The binder covered a set of strands and their neighbouring loops on the target, a surface of hydrophobic side chains interspersed with charges. The target was a bacterial protein annotated as a Tat (twin-arginine translocation) pathway signal sequence, and the binder was a 119-residue nanobody. All structures and effects on binding were computed from modelled interfaces, and none was measured.

Target sequence: MSLPSQTPVSPETPTLPRRLLLRMAAAAGSVTAAVLAGCGFSGRPAARSEADMAFRRVAARHLYNRYNNRIYRGMLPPMLYAVGTLEVNLAANGQVRSVRWMRGPTHVPEVMREIETMVRSAAPFPSPGGRGGRYVDTWLWDRSGRFQLDSLTEGQLRA

Starting nanobody: EVQLLESGGGLVQPGGSLRLSCAASGRTFSIRFMAWFRQAPGKERELVSEIILNRLTLYADSVKGRFTISRDNSKNTLYLQMNSLKPEDTAVYYCNAMRLLSDDLYDYWGQGTLVTVSS

Backbone model:
């Protein structure tokens, strides 16, 4: 797999579901540069492949399976206790190399520590393949201590 | 590119109310988070309130019950209704938007609008 990925980005097809602009595939793209002799493909972030988006869901489901009794079922209450976006760097064998808050709920550092512990204790994750990968997700944390992950559509997106 | 333009700041007496607005323009289709931050003189910028997916909200403890965040998606406008204002609420208020695009986080900030609460 490539570097850990987070949610959709492509400007070319922003109205298509989760088609992403990527600053990615450069390594794979450069290896097949001869195939891309048209020169248009490597100059922009490429849309994420179905497989890359599928891994995000696999990793998120891994967490849901490990913490099944901690999932908030259905629609979250309107007011959250904490929200944060966490990057998890995974080795090829699914061990956690590091975690980094891209945007942390710094007003509740105890929640930050708990989430970090939950992620590390869930290792190994399913393999991201290759030389490892990034798993990025947003944690939606309720006051009850139950959570949802943004990458899974557990009720929030159906409102 | 996303451009943010705040308005609605001003001078108000303690106990008064203000409504801040932030108009977002440009490539707004993938904004997932919008927030208000504030910075008082001599202090670090702090989160006031955040809205996610036009529905889920979060408030700093110091403003809960007095401030209400909302977003009108059809106008791409974020609001902060500020009631029961206190001198401690005096700050420059900044609109913030974040796009999460291909696992990259892009931050956009407005220029700020001054709120002064004093007699």
């Amino acid at each position: 797999m490539s570097l850990p990925s987070q949610t959709p980005v492509s400007p070319e097809t922003p109205t298509l579901p989760r088609r992403l602009l990527l600053r990615m595939a450069a390594a794979a793209g450069s290896v097949t540069a001869a195939v891309l002799a048209g020169c248009g493909f490597s100059g922009r972030p490429a849309a994420r492949s179905e497989a890359d988006m599928a891994f995000r869901r696999v990793a998120a489901r891994h967490l849901y399976n490990r913490y099944n009794n901690r999932i908030y079922r259905g629609m979250l209450p309107p007011m959250l206790y904490a929200v944060g976006t966490l990057e998890v760097n995974l080795a090829a064998n699914g061990q956690v190399r590091s975690v980094r808050w891209m945007r942390g709920p710094t007003h509740v550092p105890e929640v930050m520590r708990e989430i970090e512990t939950m992620v590390r204790s869930a290792a190994p994750f399913p393999s991201p393949g290759g030389r490892g990968g990034r798993y990025v997700d947003t944690w939606l944390w309720d006051r009850s201590g139950r959570f949802q992950l943004d990458s899974l559509t557990e009720g929030q997106l159906r409102a | 590119e996303v451009q943010l333009l705040e308005s609605g700041g001003g001078l108000v007496q303690p106990g008064g109310s203000l409504r801040l607005s932030c108009a977002a323009s440009g490539r707004t289709f993938s904004i997932r988070f919008m927030a208000w931050f504030r910075q008082a003189p001599g202090k670090e910028r702090e989160l006031v309130s955040e809205i996610i997916l036009n529905r889920l909200t979060l408030y700093a403890d110091s403003v809960k019950g007095r401030f209400t965040i909302s977003r009108d998606n059809s106008k791409n406008t974020l609001y902060l209704q500020m009631n029961s204002l206190k001198p401690e609420d005096t700050a420059v208020y900044y609109c913030n938007a974040m796009r999460l695009l291909s696992d990259d986080l892009y931050d956009y900030w407005g220029q700020g609008t001054l709120v002064t609460v004093s007699s």

Numbering runs sequentially along each chain, without an antibody scheme. At the start, the binder's CDR2 lay along target residues Pro78 to Val83, with Thr57 pairing backbone to backbone. Binder Glu50 and Asn96 held target Arg103, while CDR3 reached target Thr85 and Met102.

## Candidate 1: L56G and L58V

With L56G and L58V, the candidate was predicted to come out ahead of the starting design. Binder Leu56 had rested on target Leu76, Pro78, Leu80 and Leu140, whereas glycine only grazed Pro78 and Gln156. Val58 kept the leucine's contacts with target Ala82, Val83 and His107 and exchanged Tyr81 for Leu80.

The pose shifted: binder Leu53 left target Leu157, and binder Asp103 switched its salt bridge from target Arg48 to Arg56. A less bulky CDR2 may have settled more easily, though neither replacement could be credited alone. Both were carried forward.

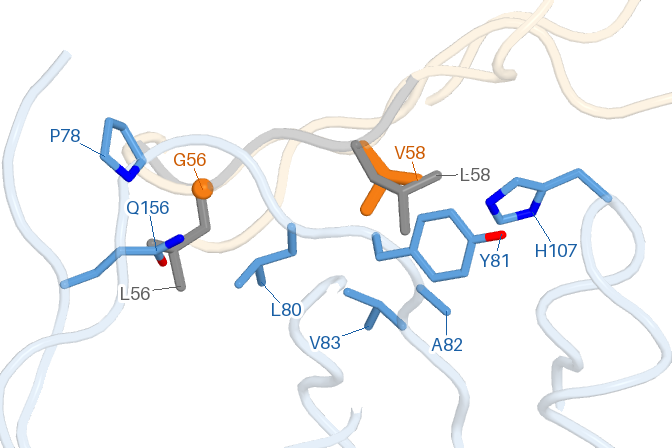
L56G and L58V near target Pro78, Leu80, Val83 and His107, with the old binder laid onto the new pose, old side chains gray, new ones orange and target residues blue. The close-ups each come from a single predicted structure, whose polar contacts are dashed; the description keeps to bonds found in a majority of the models.

## Candidate 2: L100V

When L100V was applied to the best design so far, predicted binding dropped steeply. Binder Leu100, in CDR3, had made no steady target contact, and the valine variant could not be placed with confidence. The contacts offered no explanation, although a side chain branching close to the backbone might have disturbed the loop.

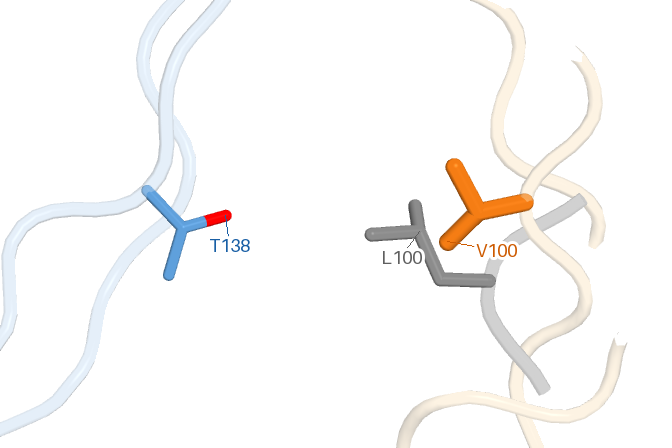
L100V beside target Thr138.

## Candidate 3: V58D and D103N

With V58D and D103N, the modelled association seemed to deteriorate severely. No reliable pose emerged. Aspartate at binder position 58 would have brought a charge into a largely hydrophobic patch. Binder Asp103 had sat near the like charge of target Asp52, but neutralizing it also forfeited the salt bridge to target Arg56. Either replacement could have been responsible.

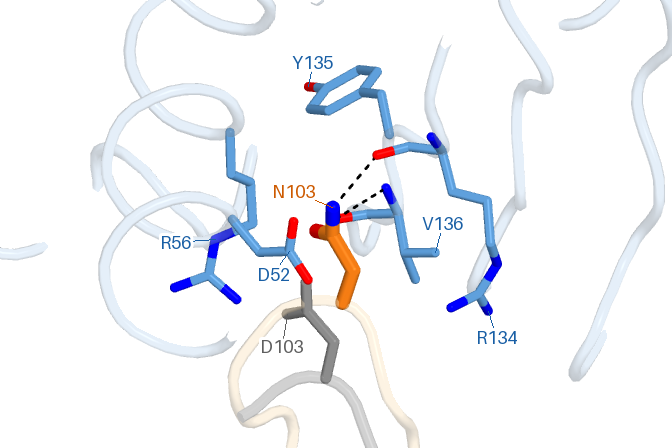
D103N among target Asp52, Arg56, Arg134 and Val136.

## Candidate 4: R32K and N54G

The computed call for R32K and N54G was that binding rose. In CDR1, Lys32 preserved the arginine's salt bridge to target Asp150 and added packing against Thr138. Binder Asn54 had lacked a steady partner, and Gly54 merely brushed target Gln156.

The pose moved, and binder Asp103 lost its bridge to target Arg56. The lysine's fit or a more pliable CDR2 may have outweighed that loss. Both replacements entered the best design so far.

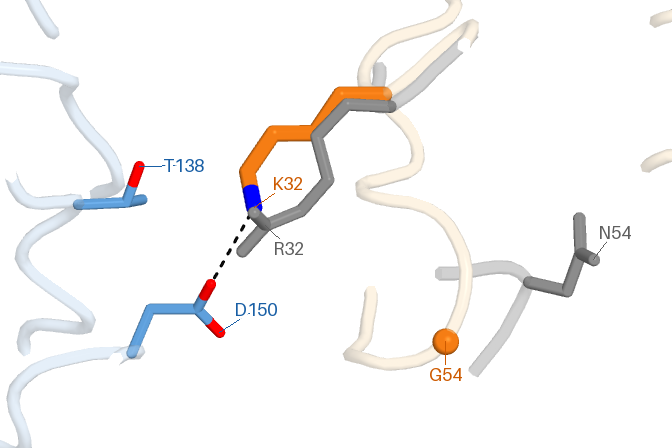
R32K and N54G, with target Thr138 and Asp150.

## Candidate 5: V58F and Y59V

The candidate carrying V58F and Y59V was predicted to fall far behind the best design so far. Binder Val58 had nestled against target Leu80, Val83 and His107, and Tyr59 against Met79, but the variant's position was uncertain. Phenylalanine may have crowded the first site, or valine may have been too short to cover the methionine.

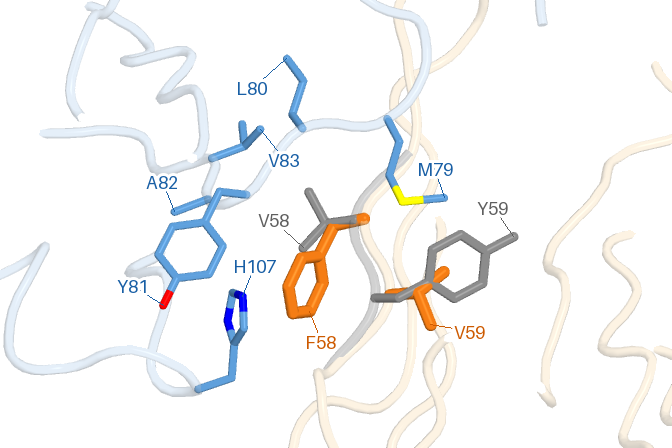
V58F and Y59V laid onto the earlier pose, beside target Met79, Leu80, Val83 and His107.

## Candidate 6: Y59W and L101D

Applying Y59W and L101D sent predicted binding sharply down. The variant found no dependable pose. Tryptophan remained aromatic but may have fitted target Met79 less well than tyrosine. Binder Leu101 had no lasting target contact, so any harm from the aspartate was possibly indirect, through the shape or charge of CDR3.

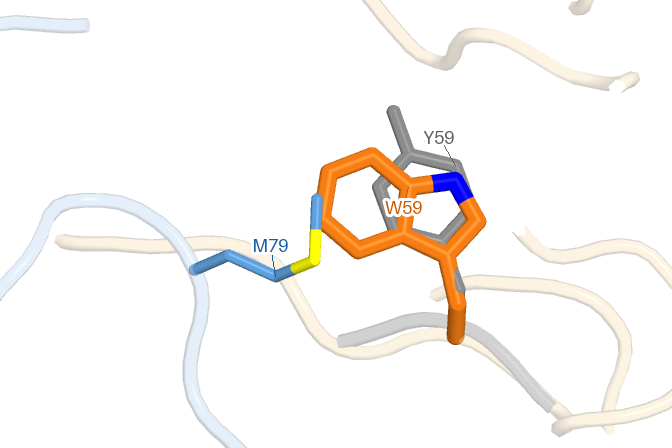
Y59W laid onto the earlier pose, next to target Met79.

## Candidate 7: V58P and D103G

With V58P and D103G, the computed association seemed to weaken greatly. No convincing arrangement of the complex remained. Proline lacks a backbone NH and could have distorted the binder next to Thr57's backbone pairing. Glycine at binder position 103 removed a side chain that had leaned on target Val136. The two effects could not be separated.

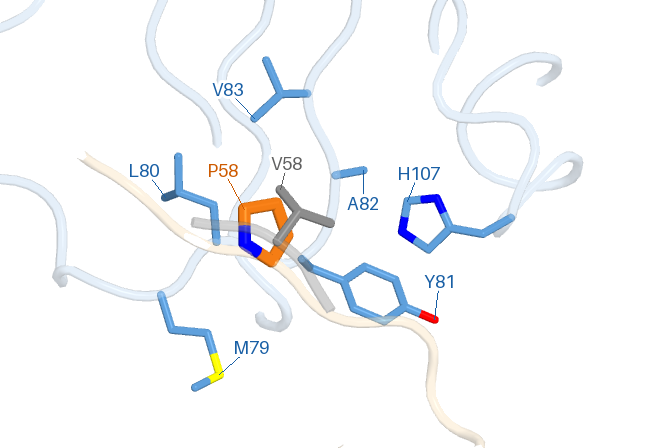
V58P laid onto the earlier pose, near target Leu80, Val83 and His107.

## Candidate 8: T57I and D103E

For T57I and D103E, the prediction was that binding went down. Binder Ile57 retained the backbone pairing with target Pro78 and Leu80 but, having no hydroxyl, lost threonine's additional hydrogen bond to the Pro78 backbone. Binder Glu103 kept its contacts with target Arg134 and Val136 and was no longer close to Asp52. The pose also shifted, taking binder Lys32 off target Thr138. These losses may have exceeded any relief from charge repulsion.

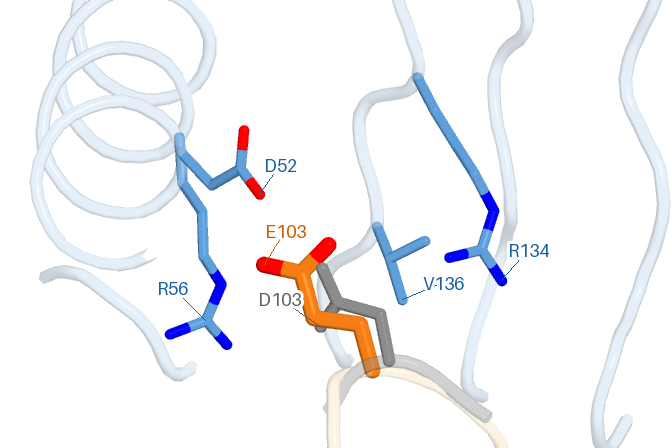
D103E among target Asp52, Arg56, Arg134 and Val136.

## Candidate 9: R55L and L101Q

R55L with L101Q was expected to finish behind the best design so far. Binder Arg55 had formed a salt bridge with target Asp150 and a backbone hydrogen bond to Gln156. Leucine instead packed against target Leu140. In the shifted pose, binder Gly56 took over the bond to Gln156, while Lys32 left target Thr138. Binder position 101 had no steady contact before or after, making the lost salt bridge a plausible, though unisolated, cause.

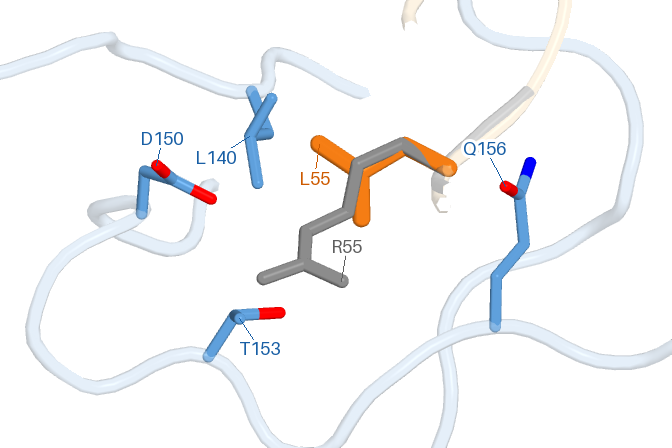
R55L near target Leu140, Asp150 and Gln156, with the old binder laid onto the new pose.

## Candidate 10: I31L

Once I31L was applied, predicted binding went up. Neither side chain at this CDR1 position touched the target steadily. The pose nevertheless shifted, and binder Asp103 regained its salt bridge with target Arg56. The benefit was therefore probably indirect, by a route the contacts did not reveal. Leu31 was kept in the best design so far.

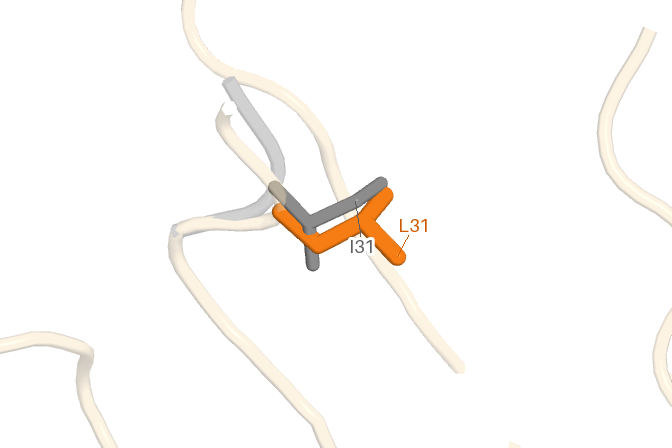
I31L with the old binder laid onto the new pose and no target residue close enough to draw.

## Candidate 11: V58S and N96R

With V58S and N96R, the modelled association seemed to suffer badly. The binder could not be positioned reliably. Serine offered little hydrophobic surface to target Leu80 and Val83. Binder Asn96 had hydrogen-bonded to target Arg103, so arginine there would have set positive charge against positive charge. Both were credible liabilities.

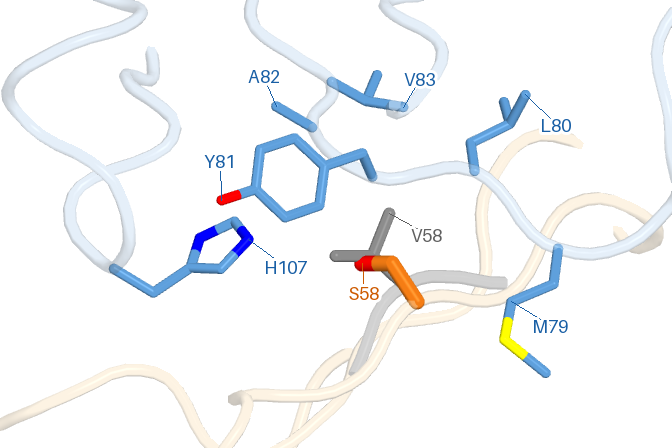
V58S laid onto the earlier pose, facing target Leu80, Val83 and His107.

## Candidate 12: S102R and D104L

The call for S102R and D104L was a fall in predicted binding. Binder Ser102 had been in light contact with target Arg134, and Arg102 found no steady partner. Binder Asp104 had formed a salt bridge with that same target arginine, whereas Leu104 only skimmed target Met102. The pose changed and the bridge from binder Asp103 to target Arg56 disappeared too. A less acidic CDR3 apparently suited this arginine-bearing surface poorly.

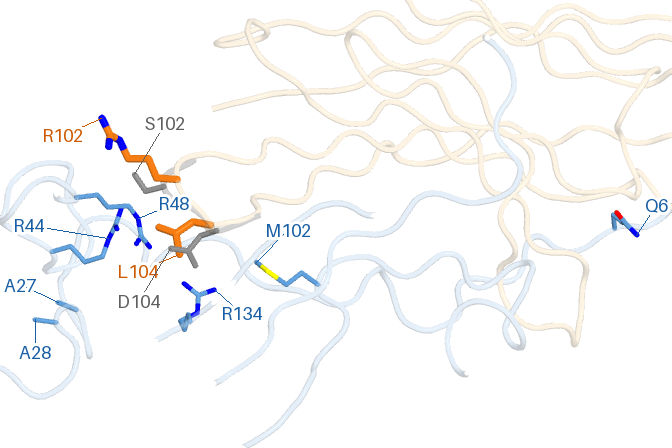
S102R and D104L, with target residues including Arg44, Arg48, Met102 and Arg134.

## Candidate 13: D103G

Tested alone, D103G was predicted to land well behind the best design so far. In a shifted pose, binder Gly103 still made the backbone hydrogen bond to target Arg134, but the salt bridge to Arg56 and the packing on Val136 were gone. This isolated the aspartate's importance, whether through its contacts or through restraining the loop. It also meant that candidate 7's result need not have come from the proline.

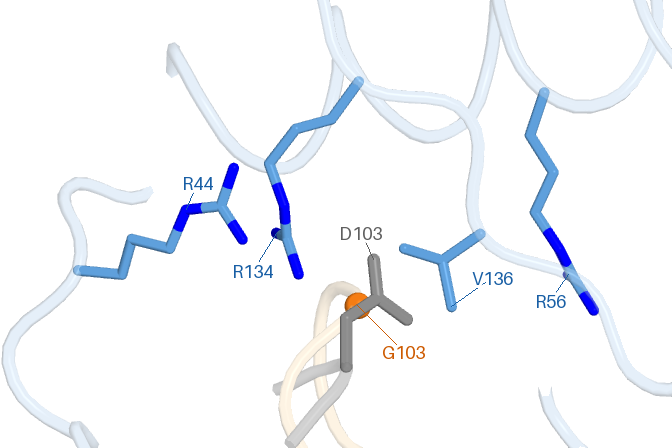
D103G near target Arg44, Arg56, Arg134 and Val136.

## Candidate 14: E50D and V58T

When E50D and V58T were introduced, computed binding fell heavily. No trustworthy pose was obtained. The shorter aspartate may have failed to reach target Arg103, which binder Glu50 had bridged. Threonine matched valine's shape but would have put a hydroxyl into the hydrophobic patch. Either conservative change might have been enough.

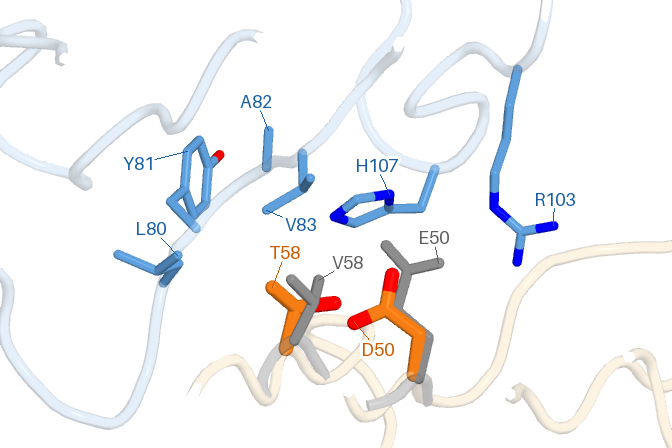
E50D and V58T laid onto the earlier pose, by target Leu80, Val83, Arg103 and His107.

## Candidate 15: F33Y and D107E

With F33Y and D107E, the predicted association seemed to worsen markedly. Binder Tyr33 retained phenylalanine's packing on target Val83 and Arg103 and added a hydrogen bond to Thr85. Binder Asp107 had grazed target Thr7, Pro8 and Val9, while Glu107 grazed target Arg103 instead. The pose shifted and binder Asp103 lost target Arg56. That loss alone hardly explained so large a drop, since candidate 4 had tolerated it.

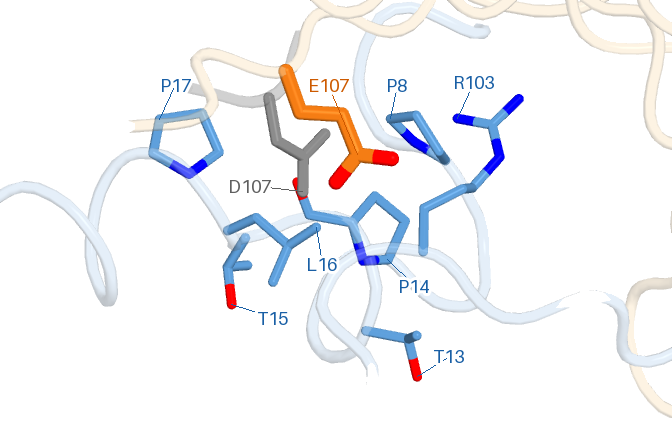
D107E with target Pro8, Thr13 to Pro17, and Arg103.

## The resulting design

Candidate 10 was the best overall, combining I31L, R32K, N54G, L56G and L58V. It was predicted to bind far better than the starting design, with a confidently modelled interface.

Final nanobody: EVQLLESGGGLVQPGGSLRLSCAASGRTFSLKFMAWFRQAPGKERELVSEIILGRGTVYADSVKGRFTISRDNSKNTLYLQMNSLKPEDTAVYYCNAMRLLSDDLYDYWGQGTLVTVSS

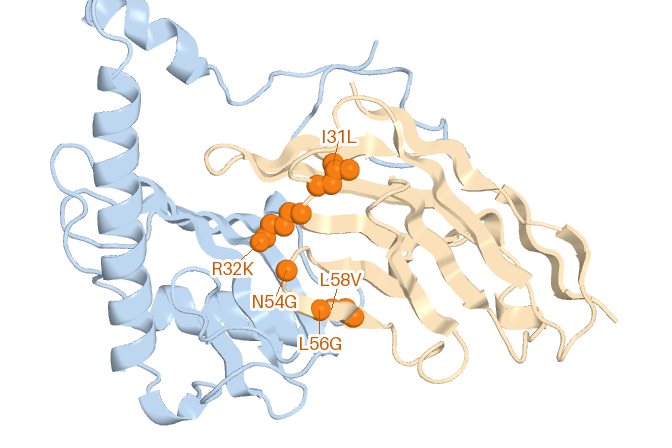
The final complex, with the target pale blue, the binder pale orange and side chains that differ from the start as orange spheres.

## What the target wanted

The predictions favored a CDR2 that paired with the backbone of target Pro78 and Leu80 through Thr57, flanked by hydrophobic packing. Binder Val58 covered target Leu80, Val83 and His107, Tyr59 covered Met79, Phe33 met Val83 and Arg103, and Leu105 met Thr85 and Met102. Glycines at binder positions 54 and 56 accompanied predicted gains.

Around this core, the models favored complementary charges. Binder Glu50, supported by Asn96, faced target Arg103, while binder Asp103 and Asp104 faced target Arg56 and Arg134 respectively. Binder Lys32 and Arg55 shared target Asp150, and binder Asp61 met target Arg143.

The predictions argued against stripping acidic side chains from CDR3, most directly at Asp103, and against valine in place of Leu100. Polar, charged, aromatic and proline substitutes for Val58 all fared poorly, as did replacements of Tyr59, though always alongside a second change. The favored choice was a compact aliphatic side chain at position 58, with the surrounding charge pairs left intact.